# Mutating an antibody Fv against a Selenomonas DUF2283 protein

The target is a DUF2283 domain-containing protein from Selenomonas: MGEKQVNKYDERHDVLHIFLGSQQNAFADEEAPGVYVNRDEDSDEIVGLTILDYSKKRAAVKEKYPKVNFPLMPTGT

The starting Fv, numbered sequentially along each chain, is: VH: QVQLVQSGAEVKKPGSSVKVSCKASGYDFDDNFMSWVRQAPGQGLEYLGIILPFIDLTNYNEKFKGRVTITADKSTSTAYMELSSLRSEDTAVYYCARSLIEVDGPPTAFDVWGQGTMVTVSS VL: DVVMTQSPLSLPVTLGQPASISCRSSQSLVDSNGNIYLYWFQQRPGQSPRRLIYEASNRASGVPDRFSGSGSGTDFTLKISRVEAEDVGVYYCMQSFRPSYTFGQGTKLEIK

Predicted complex (target, then binder):
Amino acid sequence: MGEKQVNKYDERHDVLHIFLGSQQNAFADEEAPGVYVNRDEDSDEIVGLTILDYSKKRAAVKEKYPKVNFPLMPTGT
Amino acid sequence: QVQLVQSGAEVKKPGSSVKVSCKASGYDFDDNFMSWVRQAPGQGLEYLGIILPFIDLTNYNEKFKGRVTITADKSTSTAYMELSSLRSEDTAVYYCARSLIEVDGPPTAFDVWGQGTMVTVSS
Amino acid sequence: DVVMTQSPLSLPVTLGQPASISCRSSQSLVDSNGNIYLYWFQQRPGQSPRRLIYEASNRASGVPDRFSGSGSGTDFTLKISRVEAEDVGVYYCMQSFRPSYTFGQGTKLEIK
Repeated sequence: MGEKQVNKYDERHDVLHIFLGSQQNAFADEEAPGVYVNRDEDSDEIVGLTILDYSKKRAAVKEKYPKVNFPLMPTGT
Repeated sequence: QVQLVQSGAEVKKPGSSVKVSCKASGYDFDDNFMSWVRQAPGQGLEYLGIILPFIDLTNYNEKFKGRVTITADKSTSTAYMELSSLRSEDTAVYYCARSLIEVDGPPTAFDVWGQGTMVTVSS
Repeated sequence: DVVMTQSPLSLPVTLGQPASISCRSSQSLVDSNGNIYLYWFQQRPGQSPRRLIYEASNRASGVPDRFSGSGSGTDFTLKISRVEAEDVGVYYCMQSFRPSYTFGQGTKLEIK
């Protein structure tokens, strides 16, 4: 019995997991610093993303647009 | 309230390009997917591709890869779809559609749609 | 490509009677965790599509409870328990198991 796959912000590690489709047989490649692209092992099709340091990447947007509410806010820690 | 407002109808000649805009309001444009879907007259729905504006990540339907380019302008909360090398079979209504990212929720697709943009390709 | 096949393509129904629309995929839309990657959309005449059902059986916000979805694997069904005049339109299933999402051909529901 596997775990249900949902989009998830891991607050403790500041990591956003994004799913575009089924993650069965997916593997991750780092396409940019802190941005991992999940690909299907057989088809090489992009099936998701893992974004490290998500709150830092959001901070630049918040400085430019301070009134914008972010749905995935870090809780601090 | 969430709204997706698209640019007006276009008439194009074969071999040219079209760029359709979709202005989003009422939600966080950067952190949610925007997709493009088309519908030829009297036909069904056909997916073109998707963008996550925050990081400019795109994924395209393989049928259209090489002819479709999806972009986003975060400062205006506007997504764009450009289709090149137009043919008569590209005549369709083009829709933008949002896919909301919900933390700890299931993936959701196409929960809000724009009004559509008619693109007519004729010689 | 995952092929989505709907039946019937045309569905005349008497007001107040039930309606049932079938959707079949060329491969399973269920992963090893039990997630189901199947959606239903409604397109009323002259309007943009509207999401009805996500994950095969969950009604989207604002969708009346006369709409229900069921199925798993490759075989899925949308049911309307009592058809109303506002239900006229075209219904599409869509798979999201693969990111190149694909739709069924559509089922045109009409009041006879």

All structures and binding effects here come from computation, and it would take experiments to confirm them.

## Step 1: glutamate in place of VH Asp30

VH Asp30, in CDR-H1, only grazes target Val61. With glutamate there, predicted affinity is about the same, and the starting design remains the baseline. The longer side chain reaches a salt bridge with target Arg58, but an exposed ion pair may gain little over contact with water.

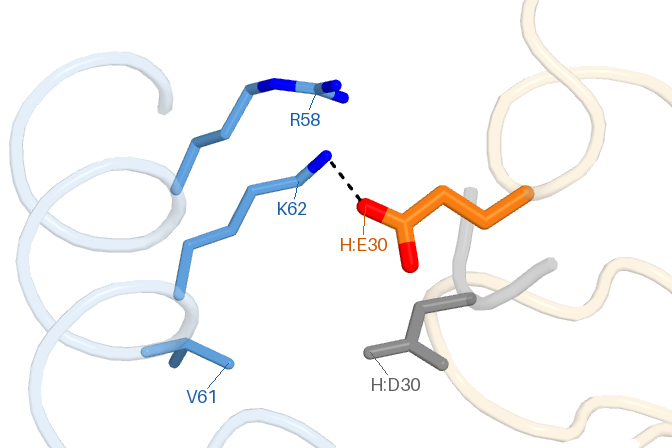
VH Asp30 (gray) is replaced by glutamate (orange), with target Arg58, Val61 and Lys62 in blue. The close-ups each come from a single predicted structure, whose polar contacts are dashed; the text goes by what most predictions agree on, which may be fewer bonds.

## Step 2: glutamate in place of VH Asp28, asparagine in place of VL Arg98

VH Asp28 in CDR-H1 brushes target Val68, Asn69 and Phe70, while VL Arg98 in CDR-L3 skims target Asp40 and Glu45. The predicted effect is neutral, and neither mutation is kept. VH Glu28 finds no lasting partner and VL Asn98 hardly reaches target Glu45, so both positions seem peripheral in this pose.

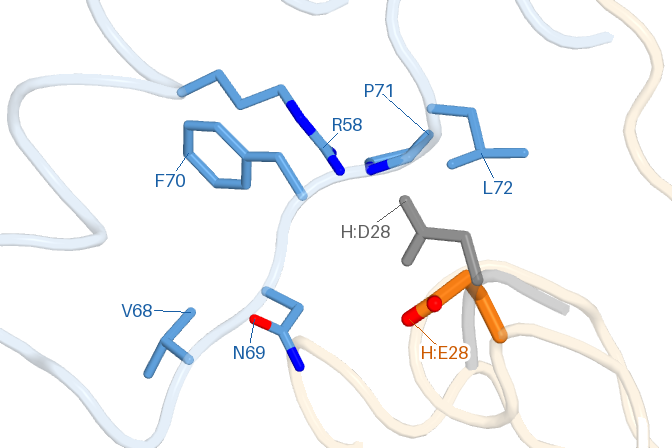
Glutamate replaces VH Asp28, shown with target Arg58, Val68, Asn69 and Phe70.

## Step 3: leucine in place of VH Asp31, isoleucine in place of VH Leu57

VH Asp31 in CDR-H1 forms a salt bridge with target Arg58 and touches Pro71; VH Leu57 in CDR-H2 rests on target Leu49. The pair ranks level with the baseline and is set aside. VH Leu31 now meets target Phe70, and VH Ile57 meets target Glu31, Val37 and Ile46. New packing may roughly offset the lost salt bridge.

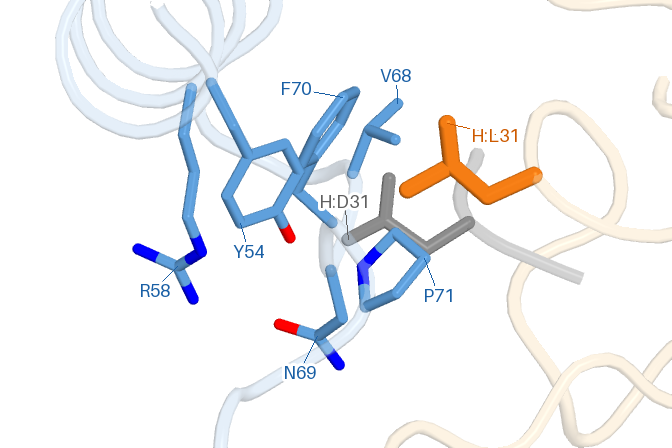
Leucine replaces VH Asp31, shown with target Arg58, Phe70 and Pro71.

## Step 4: glutamine in place of VH Ile101

VH Ile101, in CDR-H3, lies against target Asn7. Predicted affinity hardly moves, so isoleucine stays. Glutamine hydrogen-bonds to target Asn7 and touches Ile18, but VH Phe33 loses its own contact with that isoleucine, suggesting an even trade.

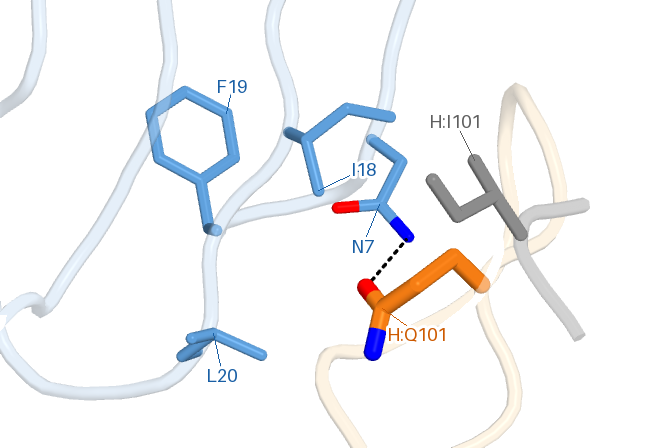
Glutamine replaces VH Ile101, shown with target Asn7, Ile18, Phe19 and Leu20.

## Step 5: isoleucine in place of VH Val103, asparagine in place of VL Asp31

VH Val103 in CDR-H3 contacts target Tyr9 and Leu72, and VL Asp31 in CDR-L1 leans on target Gln24. The predicted effect is strongly positive, and both mutations enter the baseline.

VH Ile103 retains the contact with target Tyr9, while VL Asn31, whose amide can donate as well as accept hydrogen bonds, bonds to target Gln5. Farther away, VH Asp30 gains salt bridges to target Lys62 and Lys67, and framework VH Lys74 meets target Val61, although VL Glu55 loses its bridge to target Lys4. The benefit may come from this wider resettling of the interface, and neither mutation can be credited alone.

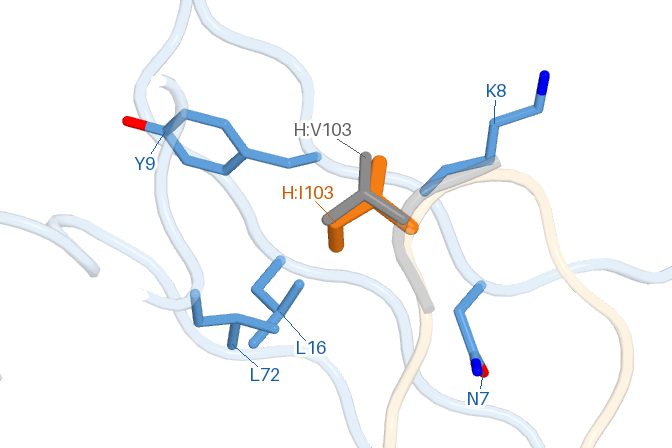
Isoleucine replaces VH Val103, shown with target Tyr9, Leu16 and Leu72.

## Step 6: tyrosine in place of VH Asp104

VH Asp104, in CDR-H3, pairs backbone to backbone with target Asn7 and forms a salt bridge with target Lys8. Tyrosine ranks far lower and is dropped. The complex cannot be modelled reliably, leaving no new contacts to interpret. Losing the charge and adding a bulky ring could plausibly upset the loop's pairing with the target.

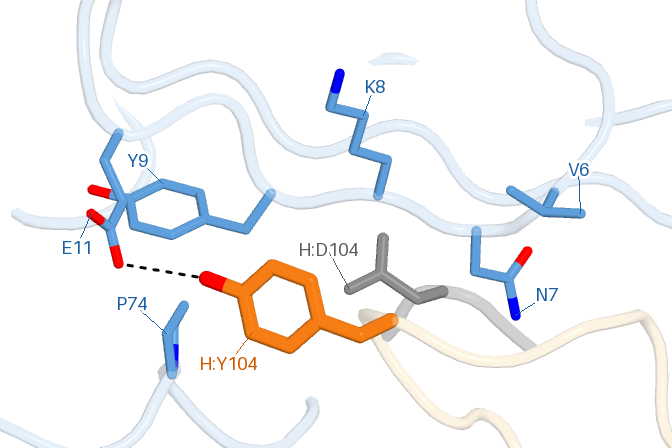
Tyrosine replaces VH Asp104, shown with target Asn7, Lys8 and Tyr9.

## Step 7: glutamate in place of VH Asp30

In the current baseline, VH Asp30 touches target Val61 and bridges to Lys62 and Lys67. This time glutamate is expected to hurt badly, and aspartate stays. It makes only glancing contact with target Val61 and Tyr65, while VH Asp28 loses a bridge to target Lys62 and VH Lys74 lets go of target Val61 and Lys67. The extra methylene, harmless in step 1, probably matters now because the residue belongs to a closely fitted network.

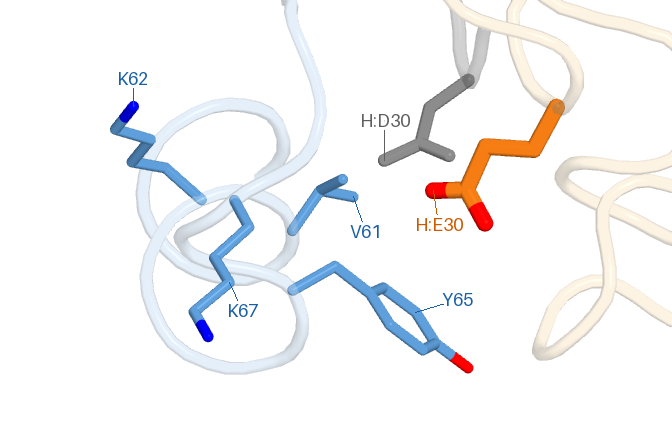
Glutamate replaces VH Asp30, shown with target Val61, Lys62, Tyr65 and Lys67.

## Step 8: asparagine in place of VL Ser32

VL Ser32, in CDR-L1, hydrogen-bonds to target Gln24. Predicted affinity is much lower with asparagine, so serine is retained. Locally the new residue looks comfortable, making backbone hydrogen bonds with target Gly2 and Gln24. Across the interface, however, VH Asp28 loses its bridges to target Arg58 and Lys62, and VH Asp30 also parts from that lysine. These distant losses likely outweigh the local gain.

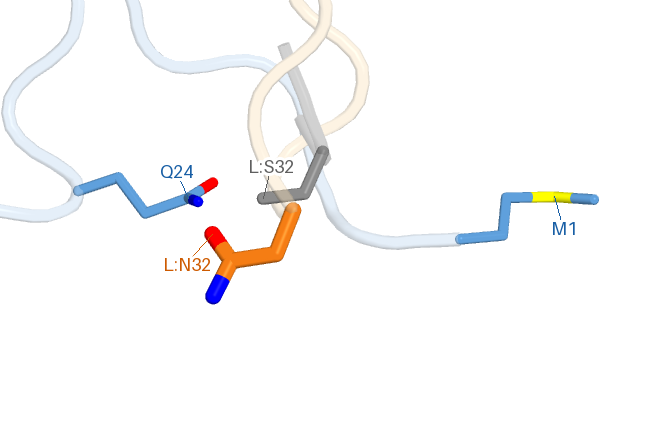
Asparagine replaces VL Ser32, shown with target Met1 and Gln24.

## Step 9: tryptophan in place of VH Phe54, glutamine in place of VH Glu102

VH Phe54 in CDR-H2 nestles among target Ile51 and the helical residues Tyr54, Lys57, Arg58 and Val61. VH Glu102 in CDR-H3 bonds through its backbone to target Asn7. The predicted effect is strongly negative, and both mutations are discarded.

VH Gln102 keeps the backbone bond, but VH Trp54 leaves the helix and contacts target Ile51 and Phe70. Salt bridges from VH Asp28 and Asp30 also break. An oversized ring is the likelier cause, though neither mutation is tested alone.

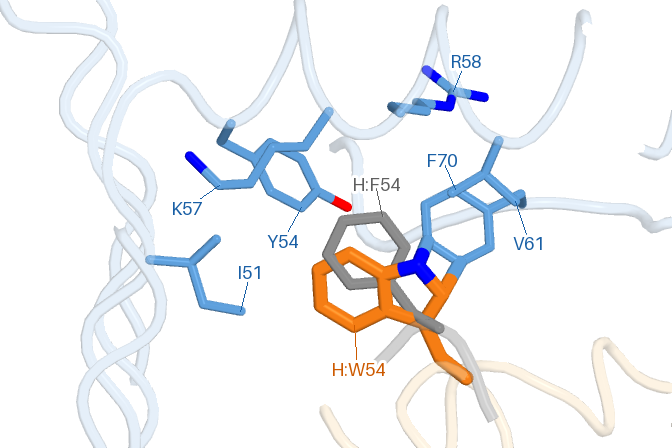
Tryptophan replaces VH Phe54, shown with target Ile51, Tyr54, Arg58, Val61 and Phe70.

## Step 10: tyrosine in place of VH Ile55, lysine in place of VL Arg98

VH Ile55 in CDR-H2 sits on the target strand residues Val35 and Leu49; VL Arg98 only brushes target Asp40, Ser43 and Glu45. This variant ranks lower, leaving the baseline unchanged.

VH Tyr55 contacts target Val35 and Ile51, and VL Lys98 bridges to target Asp40 and Asp42. Yet the Fv shifts, pulling VH Asp28 and Asp30 out of their bridges to the target helix. Either the larger ring or the new ion pairs could drive that movement.

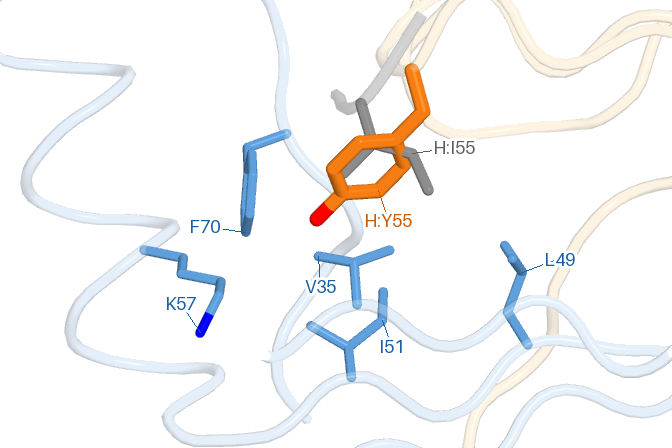
Tyrosine replaces VH Ile55, shown with target Val35, Leu49 and Ile51.

## Step 11: tyrosine in place of VL Asn35

VL Asn35, in CDR-L1, lies along target Lys4 and Gln5 and hydrogen-bonds to the latter's backbone. The mutation is expected to hurt and is not kept. Tyrosine scarcely reaches target Gln5, the binding pose moves, and VH Asp28 and Asp30 lose bridges to the target's lysines. A compact amide apparently anchors this loop in a way the ring cannot.

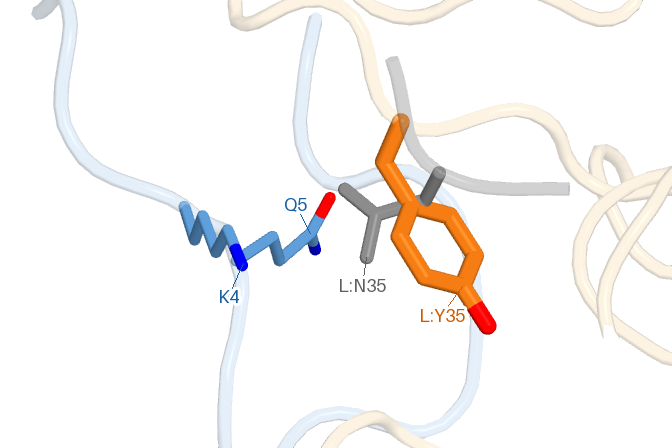
Tyrosine replaces VL Asn35, shown with target Lys4 and Gln5.

## Step 12: valine in place of VH Ile55

VH Ile55 still rests on target Val35 and Leu49. With valine, predicted affinity is higher, and this becomes the baseline. Valine keeps target Val35 but gives up Leu49, and VH Ser75 loses contact with target Tyr65, so the contacts do not explain the gain. Perhaps a smaller branched side chain lets CDR-H2 settle more easily.

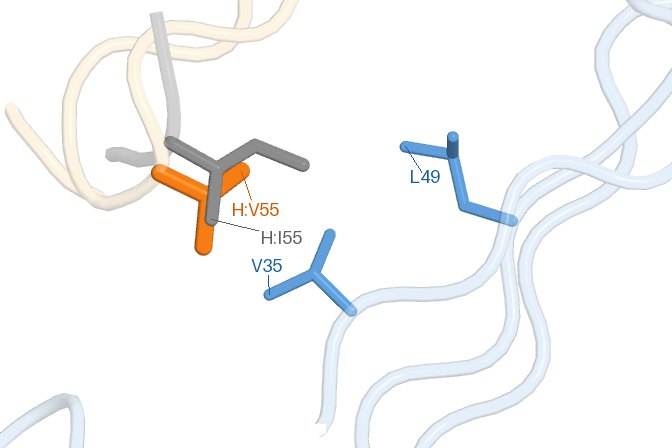
Valine replaces VH Ile55, shown with target Val35 and Leu49.

## Step 13: serine in place of VH Gly26, valine in place of VH Tyr27

Neither of these CDR-H1 residues makes sustained contact with the target. The double mutant ranks far lower and is dropped. VH Ser26 remains unengaged and VH Val27 just grazes target Asn69, but the Fv repositions. VH Asp28 loses its bridge to target Arg58, and VH Asp30 those to target Lys62 and Lys67. The original pair probably shapes the loop that presents these aspartates, since glycine allows unusual backbone angles and an aromatic ring can brace a loop from within.

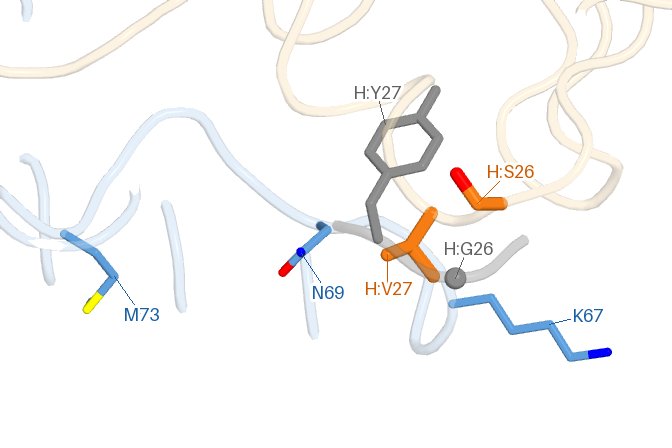
Serine and valine replace VH Gly26 and Tyr27, shown with target Lys67, Asn69 and Met73.

## Step 14: phenylalanine in place of VH Leu57

VH Leu57 now contacts target Val37 and Leu49. Phenylalanine is expected to help, and it joins the baseline. The ring keeps those partners and adds target Leu20 and Ile46, while VH Val55 picks up target Ile51. A broad aromatic face seems to cover this hydrophobic patch more fully than leucine does, or than isoleucine did within the neutral pair of step 3.

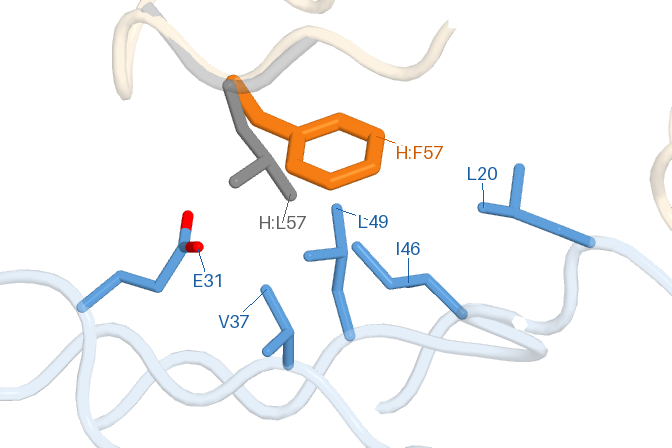
Phenylalanine replaces VH Leu57, shown with target Leu20, Val37, Ile46 and Leu49.

## Step 15: serine in place of VL Phe97

VL Phe97, in CDR-L3, touches target Ser22, and their backbones share a hydrogen bond. Predicted affinity is essentially unchanged, so phenylalanine stays. Serine preserves the backbone bond, suggesting that the ring contributes little. Elsewhere, VL Asn33 gains a hydrogen bond to target Gln5 as VL Ser100 loses its bond to target Glu45.

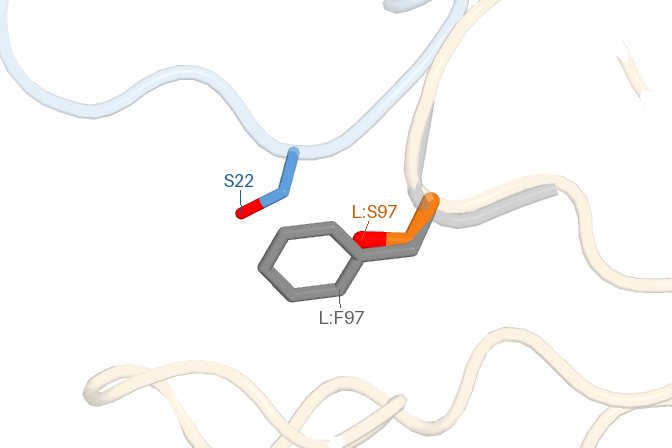
Serine replaces VL Phe97, shown with target Ser22.

## The resulting design

The best design overall comes from step 14: VH: QVQLVQSGAEVKKPGSSVKVSCKASGYDFDDNFMSWVRQAPGQGLEYLGIILPFVDFTNYNEKFKGRVTITADKSTSTAYMELSSLRSEDTAVYYCARSLIEIDGPPTAFDVWGQGTMVTVSS VL: DVVMTQSPLSLPVTLGQPASISCRSSQSLVNSNGNIYLYWFQQRPGQSPRRLIYEASNRASGVPDRFSGSGSGTDFTLKISRVEAEDVGVYYCMQSFRPSYTFGQGTKLEIK

It carries valine in place of VH Ile55, phenylalanine in place of VH Leu57, isoleucine in place of VH Val103 and asparagine in place of VL Asp31. Its predicted affinity is far higher than the starting design's, and its interface is modelled with confidence.

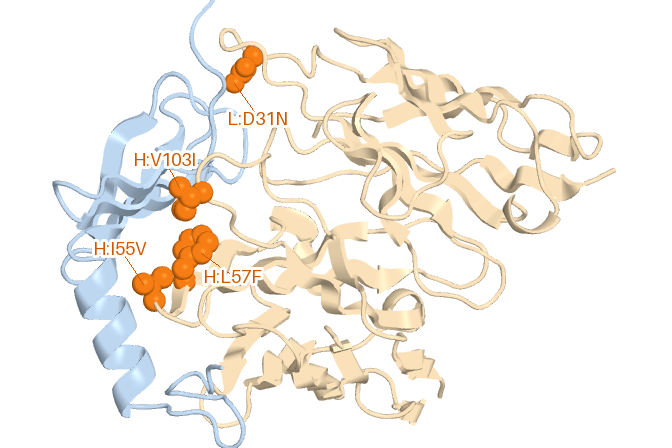
The final complex has the target in pale blue, the Fv in pale orange and the mutated side chains as orange spheres.

## What this target wants from a binder

The predictions favor closely sized hydrophobic side chains over the target's strands and neighbouring helix. VH Phe33 and Phe57 cover the patch around target Leu20 and Leu49, a small VH Val55 fits against target Val35 and Ile51, and VH Phe54 reaches target Tyr54 and Val61. More bulk is expected to help at VH 57, whereas larger rings at VH 54 and 55 appear only in lower-ranking double mutants.

They also favor short acidic side chains in CDR-H1, with VH Asp28, Asp30 and Asp31 facing target Arg58, Lys62 and Lys67, and VH Lys74 alongside. Every lower-ranking variant with an interpretable pose loses part of this network, even when the mutation lies far away.

Near the target's N-terminus, the preferred arrangement has VH Ile103 against target Tyr9 and VH Asp104 engaging target Asn7 and Lys8. Small, neutral polar residues at VL 31, 32, 33 and 35 hydrogen-bond to the target loops around Gln5 and Gln24. At VL 97, the backbone seems to matter more than the side chain.

The predictions argue against tyrosine at VH 104 or VL 35, asparagine at VL 32, lengthening VH Asp30 once its salt bridges have formed, and replacing VH Gly26 and Tyr27 together. A new local contact appears worthwhile only if the charged network survives it.